# Designing a minibinder against an Oliverunavirus protein

The target is a putative signal peptide protein from Oliverunavirus.

Target sequence: MKFIIALIIGVLYAGNVTAQNQYVSTDNYGGLVHQYIEAAEILEEFQTLVVFDKACVSACTIYLSTEYTFPKCMKKGTIFGFHKPRFTKDTKVKDQNYLDLMIRAMWNSYPQPIKDYLTIHGWPEGNKYTIMLDKDMEGVLPYC

Starting binder sequence: MRPPYSPRYNEIPDRGFLRVLRRNGVTDPAEQAYFFDVQEANYDPDDEDSPTSRVLRELGKIP

Modelled complex:
């Protein structure tokens, strides 16, 4: 009787984890670094499964930070695009110390396989990207 | 860039940025305040489609 109750509880928890705490990221735009830091902190607070689908470019790659423990997986064919943070025409206060901090923080957050790839292929500034395909990311993320 | 008002969810991002500052060698409170001020100056209060808002909506925390 006690074993049957324990099995039922265990199955319910296992069945509900991915369905209730999931966020599908299809982020082919990127955005402001601090907004993605904010989002990542919320994902961490709730231990949300992040599913990378289609693309994750620029500031979206903050979700790959080694400082976060939320589970993450990628859909087949997802591309990952990397470039350094930069000032845009919409940046009101172009503070170089803040930009240098964001560049340093972003680099320090990446898993080593990503750092190795960017060292070989470049980590561009501006509107160009270094692209990692899903197969390049197999040392970093499981497939969903 | 700030999610729809909720004191609880605004507190989470502030702790996160503070952790980023500390991890990257910014430990002086005056310097931390300086970087928070730069971040706020670049905030767009009208952006309803921020990554933070998208996450909160998906989690059912905001409408």
């Amino acid at each position: 009787m006690k074993f049957i109750i324990a099995l039922i509880i265990g199955v319910l928890y296992a069945g509900n984890v991915t369905a209730q705490n999931q966020y599908v990221s299809t982020d082919n735009y990127g955005g402001l670094v601090h907004q993605y830091i904010e989002a990542a902190e919320i994902l961490e607070e709730f231990q949300t499964l992040v599913v990378f689908d289609k693309a994750c470019v620029s500031a979206c790659t903050i979700y790959l930070s080694t400082e976060y423990t939320f589970p993450k997986c990628m859909k087949k064919g997802t591309i990952f695009g990397f470039h350094k943070p930069r000032f845009t025409k919409d940046t009101k206060v172009k503070d170089q110390n803040y930009l240098d901090l964001m560049i340093r923080a972003m680099w320090n957050s990446y898993p080593q396989p990503i750092k190795d790839y960017l060292t070989i292929h470049g980590w561009p500034e501006g509107n160009k990207y270094t692209i990692m395909l899903d197969k390049d990311m197999e040392g970093v993320l499981p497939y969903c | 860039m700030r999610p729809p008002y909720s004191p609880r969810y605004n507190e989470i991002p502030d702790r996160g940025f503070l952790r980023v500052l500390r991890r990257n060698g910014v430990t002086d409170p005056a310097e931390q305040a300086y970087f928070f001020d730069v971040q706020e100056a670049n905030y767009d209060p009208d952006d309803e489609d921020s990554p933070t808002s998208r996450v909160l909506r998906e989690l059912g925390k905001i409408p």

Every structure and binding effect described here is a computational prediction, not a measurement.

## 1. V to I at position 38

V38, in the binder's second helix, rests against target D95 and Y98. The binder bearing isoleucine here is predicted to stick better than the starting design and becomes the running best. I38 touches the same residues, while binder Q39 loses contact with target Y98. These contacts do not explain the gain.

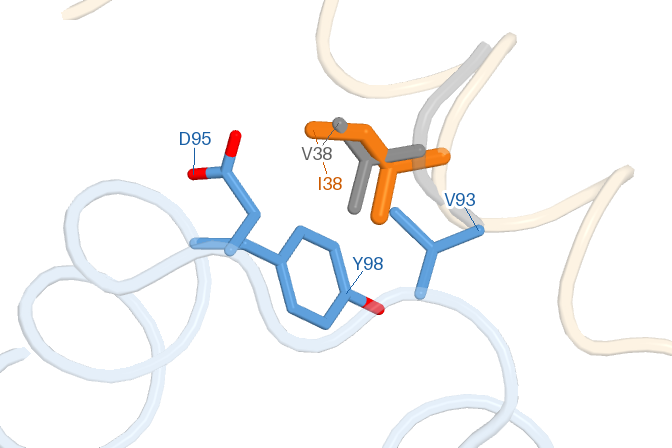
V to I at position 38 near target V93, D95 and Y98, with the old side chain gray, the new one orange and target residues blue. Dashes in these pictures mark polar contacts in a single prediction; the text follows the consensus of the predictions, so the two can differ.

## 2. A to P at position 41

Binder A41, also in helix 2, only grazes target K92 and V93. Predicted binding after the substitution is far weaker, so alanine stays. The variant cannot be placed reliably on the target. Proline lacks the backbone NH needed for helical hydrogen bonding and probably distorts the helix.

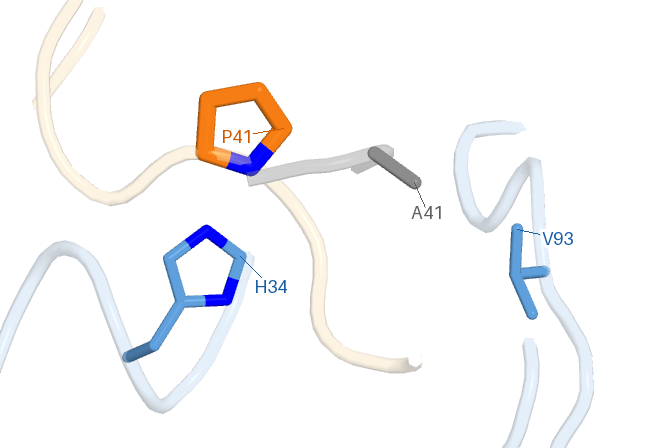
A to P at position 41, overlaid on the earlier design's pose, with target H34 and V93.

## 3. P to M at position 13 and N to H at position 42

Binder P13, in helix 1, touches target E38 and I42. Binder N42, in helix 2, leans on target V93 and hydrogen-bonds to the backbone there and at K92. The predicted verdict on this pair is favorable, and both are carried forward.

M13 keeps proline's partners. H42 retains the bond to target V93 and spreads its ring across target L32, H34, K92 and V93. Broader packing may help, as may removing a helical proline, but neither substitution is tested alone.

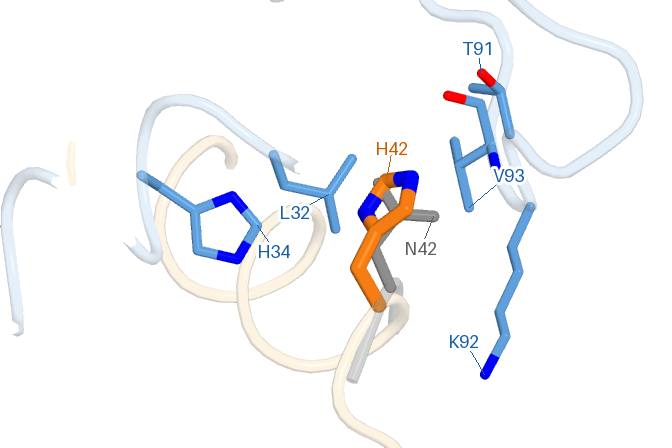
N to H at position 42, with target L32, H34, T91, K92 and V93.

## 4. Q to Y at position 39

Binder Q39, in helix 2, lies against target H34. Neither the running best nor the tyrosine variant is predicted to be the better binder, so glutamine stays. Y39 adds contact with target Y98 and a hydrogen bond to target E38. Binder Y43 loses its own bond to that glutamate, so the changes may cancel.

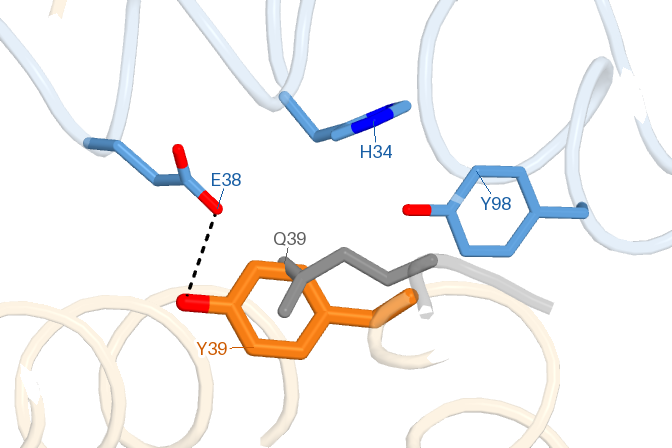
Q to Y at position 39, with target H34, E38 and Y98.

## 5. Y to R at position 43

Y43, in a binder loop, hydrogen-bonds to target E38. With arginine, the binder is expected to stick about as well as the running best, which stands. R43 makes a salt bridge to the same glutamate, apparently trading one polar interaction for another of similar worth.

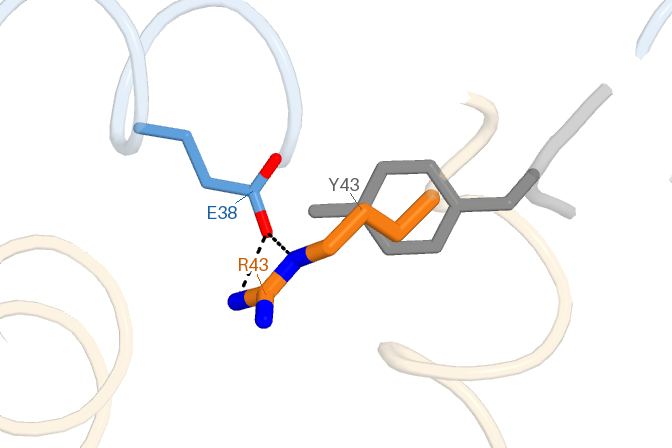
Y to R at position 43, with target E38.

## 6. I to V at position 38

Binder I38 now touches target V93, D95 and Y98. Computed binding after a return to valine is about the same, and isoleucine is retained. The shorter side chain no longer reaches target V93. The advantage seen in step 1 may therefore depend on the surrounding sequence.

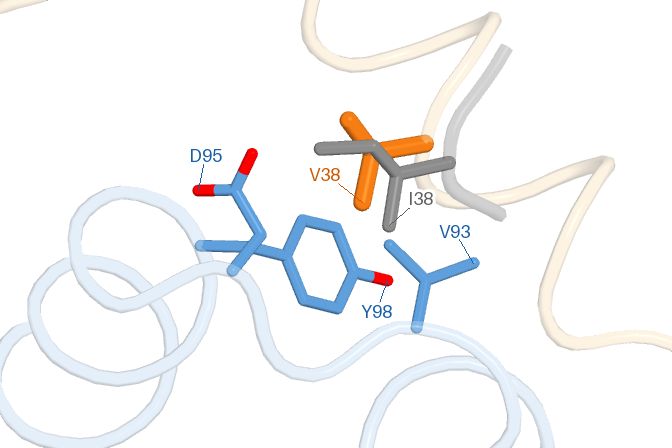
I to V at position 38, with target V93, D95 and Y98.

## 7. D to E at position 49

D49 sits in a binder loop without lasting target contact. The predicted verdict on glutamate is neutral, and it is not adopted. E49 finds no steady partner either, which probably explains why a longer side chain of the same charge matters little.

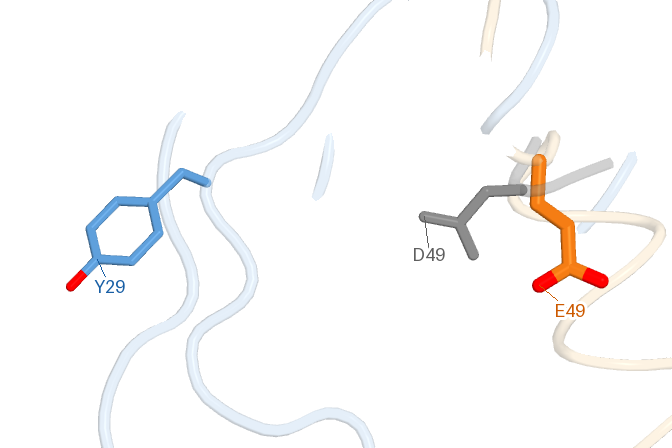
D to E at position 49, with target Y29.

## 8. Q to M at position 39

Binder Q39 touches target H34. Between the running best and the methionine variant, the prediction favors neither, so Q39 remains. M39 reaches target Y98 as well as H34. As with tyrosine, extra contact from this position seems to add little.

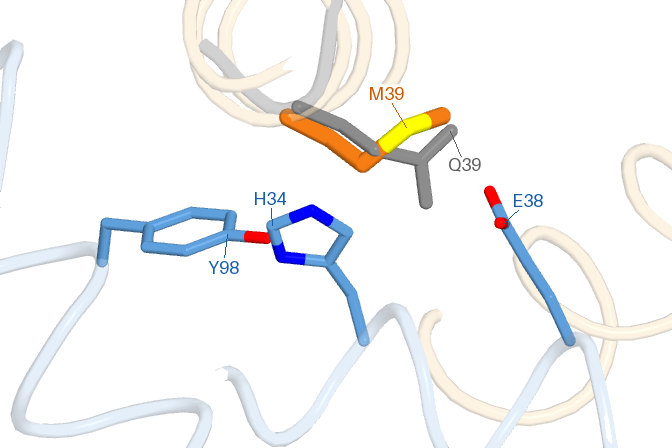
Q to M at position 39, with target H34, E38 and Y98.

## 9. F to T at position 35 and I to L at position 38

In binder helix 2, F35 covers target N97, Y98 and L101, while I38 meets target V93, D95 and Y98. The double variant is modelled to stick about as well as the running best and is not kept. L38 preserves isoleucine's partners, but T35 touches only target Y98. The aromatic ring may be dispensable, unless leucine compensates for its loss.

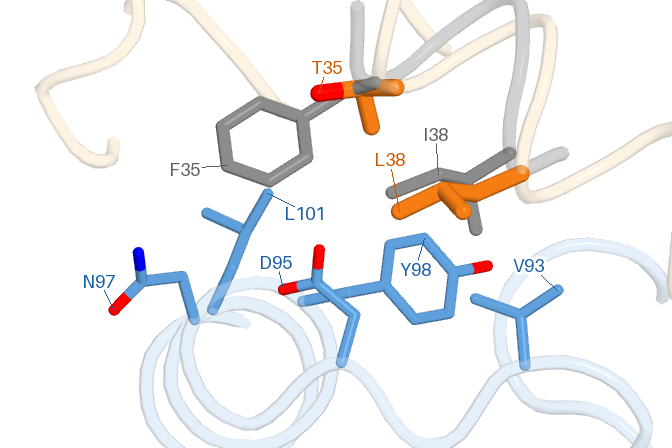
F to T at position 35 and I to L at position 38, with target V93, D95, N97, Y98 and L101.

## 10. T to N at position 52

Binder T52, in helix 3, hydrogen-bonds to the backbone of target A39. Predicted binding with asparagine is essentially unchanged, so threonine stays. N52 sits against target E38 and A39 and bonds to E38 instead. Either small polar side chain appears adequate.

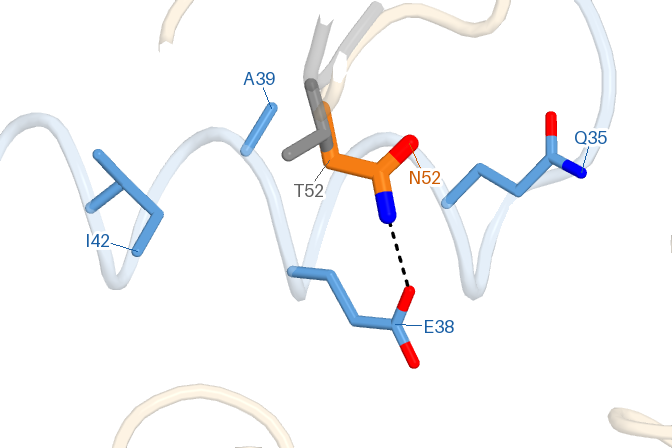
T to N at position 52, with target Q35, E38, A39 and I42.

## 11. R to F at position 2

R2, in the binder's N-terminal loop, forms a salt bridge with target E38. The computed verdict on phenylalanine is unfavorable, and arginine is kept. F2 settles on target I42 and F46, while binder Y9 loses contact with F46. The new hydrophobic contacts probably fail to repay the lost charge pair, and may compete with existing packing.

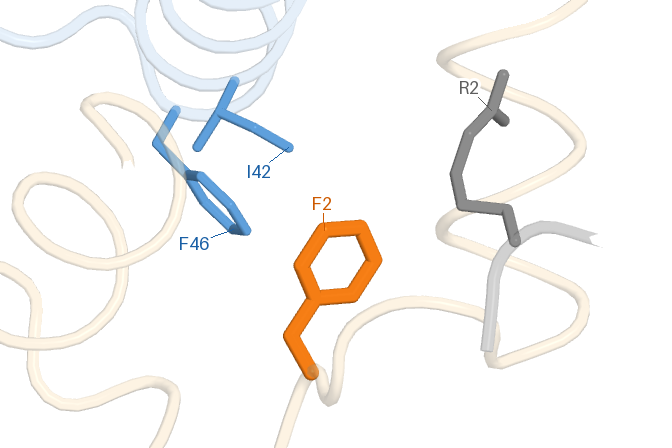
R to F at position 2, with the old binder overlaid on the new pose beside target I42 and F46.

## 12. M to F at position 13

Binder M13 rests on target E38 and I42. Neither it nor phenylalanine gives the better predicted binder, so methionine remains. F13 touches the same residues, suggesting that this site accepts either a flexible or an aromatic hydrophobic group.

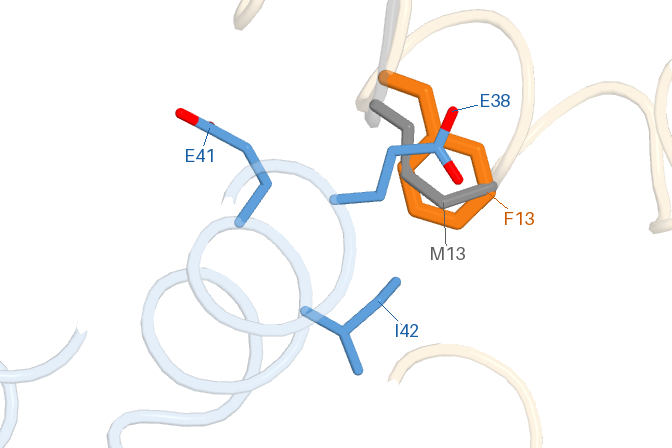
M to F at position 13, with target E38, E41 and I42.

## 13. P to G at position 4

P4, in the binder's N-terminal loop, has no persistent target partner. The binder bearing glycine is predicted to stick better and becomes the running best.

G4 has no steady partner either, but binder R2 now lies against target E38 in addition to forming its salt bridge. A more flexible loop may let the arginine settle. This is tentative, since binder R23, H42 and Y43 also lose hydrogen bonds.

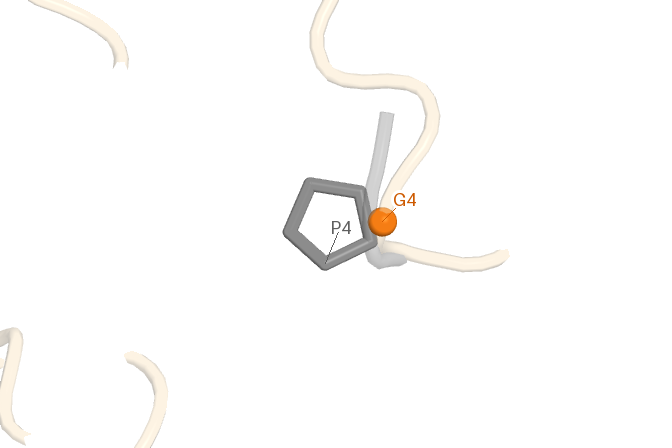
P to G at position 4, with no target residue near enough to draw.

## 14. N to H at position 24 and P to I at position 51

Binder N24, in helix 1, touches target A105 and hydrogen-bonds to target N108 and, through its own backbone, R104. Binder P51, in helix 3, meets target Q35 and Y36. Predicted binding after both substitutions is weaker, and neither is kept.

H24 adds packing against target L101 and R104 but loses the backbone bond. I51 additionally reaches target A39, whose bond to binder T52 disappears. Added bulk may be disrupting hydrogen bonds, though either substitution could be responsible.

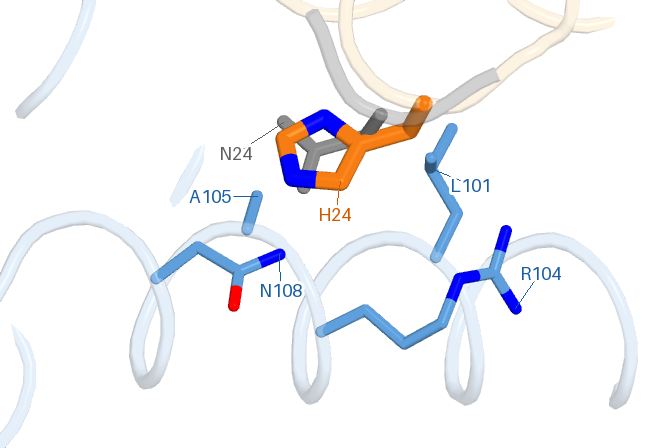
N to H at position 24, with target L101, R104, A105 and N108.

## 15. V to M at position 55

Binder V55, in helix 3, nestles among target Y23, I42 and L43. For methionine, the predicted verdict is unfavorable, so valine stays. M55 also reaches target A39, but neighboring binder L56 loses contact with target I42. The longer side chain probably crowds a site that suits compact valine.

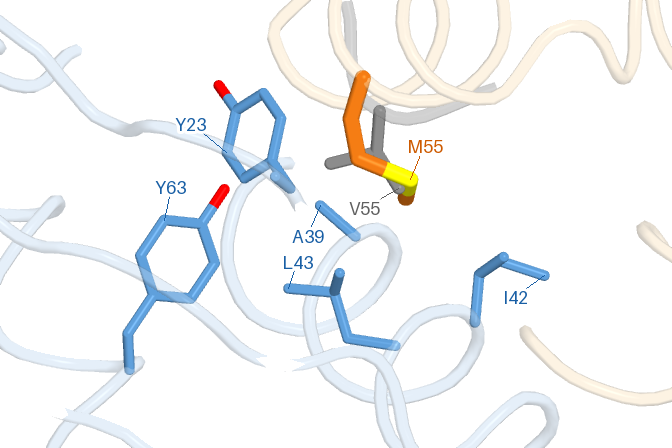
V to M at position 55, with target Y23, A39, I42, L43 and Y63.

## 16. F to L at position 17 and K to R at position 61

Binder F17, in helix 1, contacts target Y98 and M102, and K61, in the binder's C-terminal loop, lies along target F46. The prediction prefers neither the variant nor the running best, which stands. R61 keeps lysine's partner, while L17 only brushes target I37, L101 and M102. New contacts from binder V20 to target L101 and A105 may offset the looser fit.

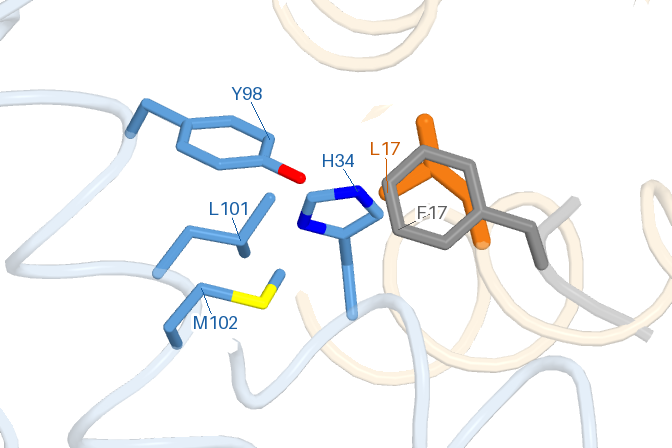
F to L at position 17, with target H34, Y98, L101 and M102.

## 17. R to D at position 2

Binder R2 lies against target E38 and pairs with its charge. With aspartate, the binder is expected to stick worse than the running best, so R2 remains. D2 makes no lasting target contact and may be repelled by the glutamate. As in step 11, the lost salt bridge is the likely cost.

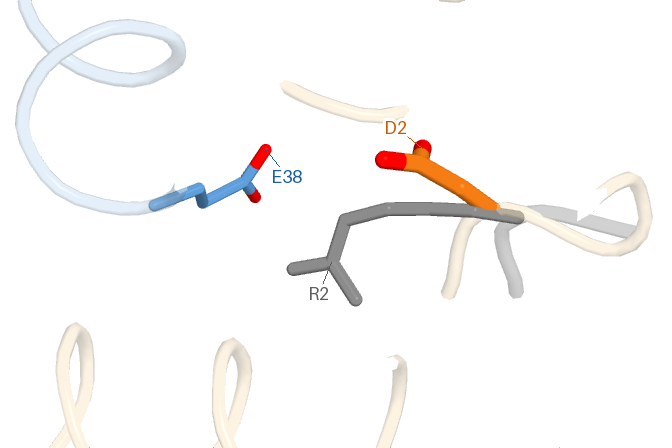
R to D at position 2, with target E38.

## 18. R to Q at position 8 and R to H at position 23

In binder helix 1, R8 forms a salt bridge with target E45 and touches target F46, while R23 pairs with target E67. Computed binding after these substitutions is about the same, and neither is adopted. Q8 has no steady partner, and H23 hydrogen-bonds to target E67. These salt bridges seem less important than that of binder R2.

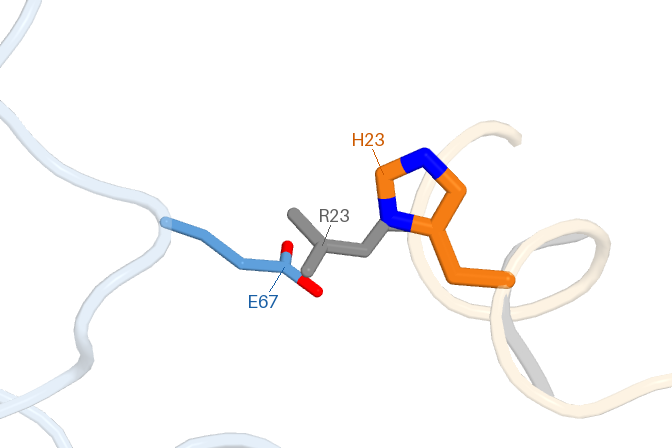
R to H at position 23, with target E67.

## What this target wants from a binder

The overall best design comes from step 13 and is predicted to bind far better than the start, with a confidently modelled interface. It carries P to G at position 4, P to M at position 13, V to I at position 38 and N to H at position 42.

Final binder sequence: MRPGYSPRYNEIMDRGFLRVLRRNGVTDPAEQAYFFDIQEAHYDPDDEDSPTSRVLRELGKIP

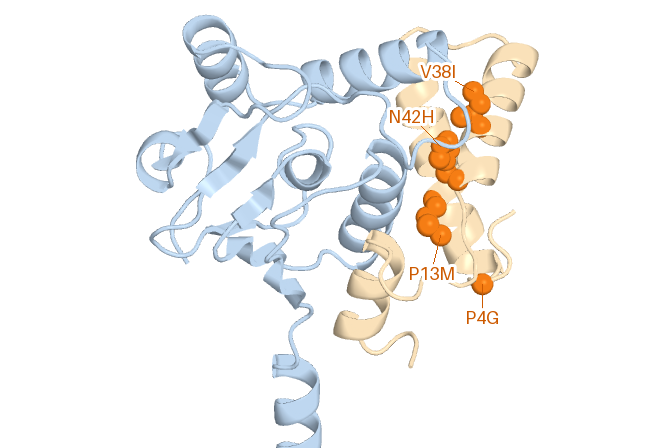
The final complex, with the target pale blue, the binder pale orange and side chains that differ from the start as orange spheres.

The predictions favor hydrophobic packing bordered by positive charge. Binder Y9, I12, M13, V55, L56 and L59 cover the patch around target I42 and F46, with compact valine preferred to methionine at position 55. Binder F17, L21, F35 and I38 cover the region around target Y98 and L101, where more variation is tolerated. Histidine at binder position 42, beside target K92 and V93, is favored together with methionine at 13.

Among the charges tested, arginine at binder position 2, facing target E38, has the clearest support, and flexible glycine is favored nearby at 4. The predictions argue against removing that arginine, putting proline into helix 2 at position 41, or enlarging binder N24 and P51 together. Extra contacts alone, as at binder position 39, do not ensure stronger predicted binding.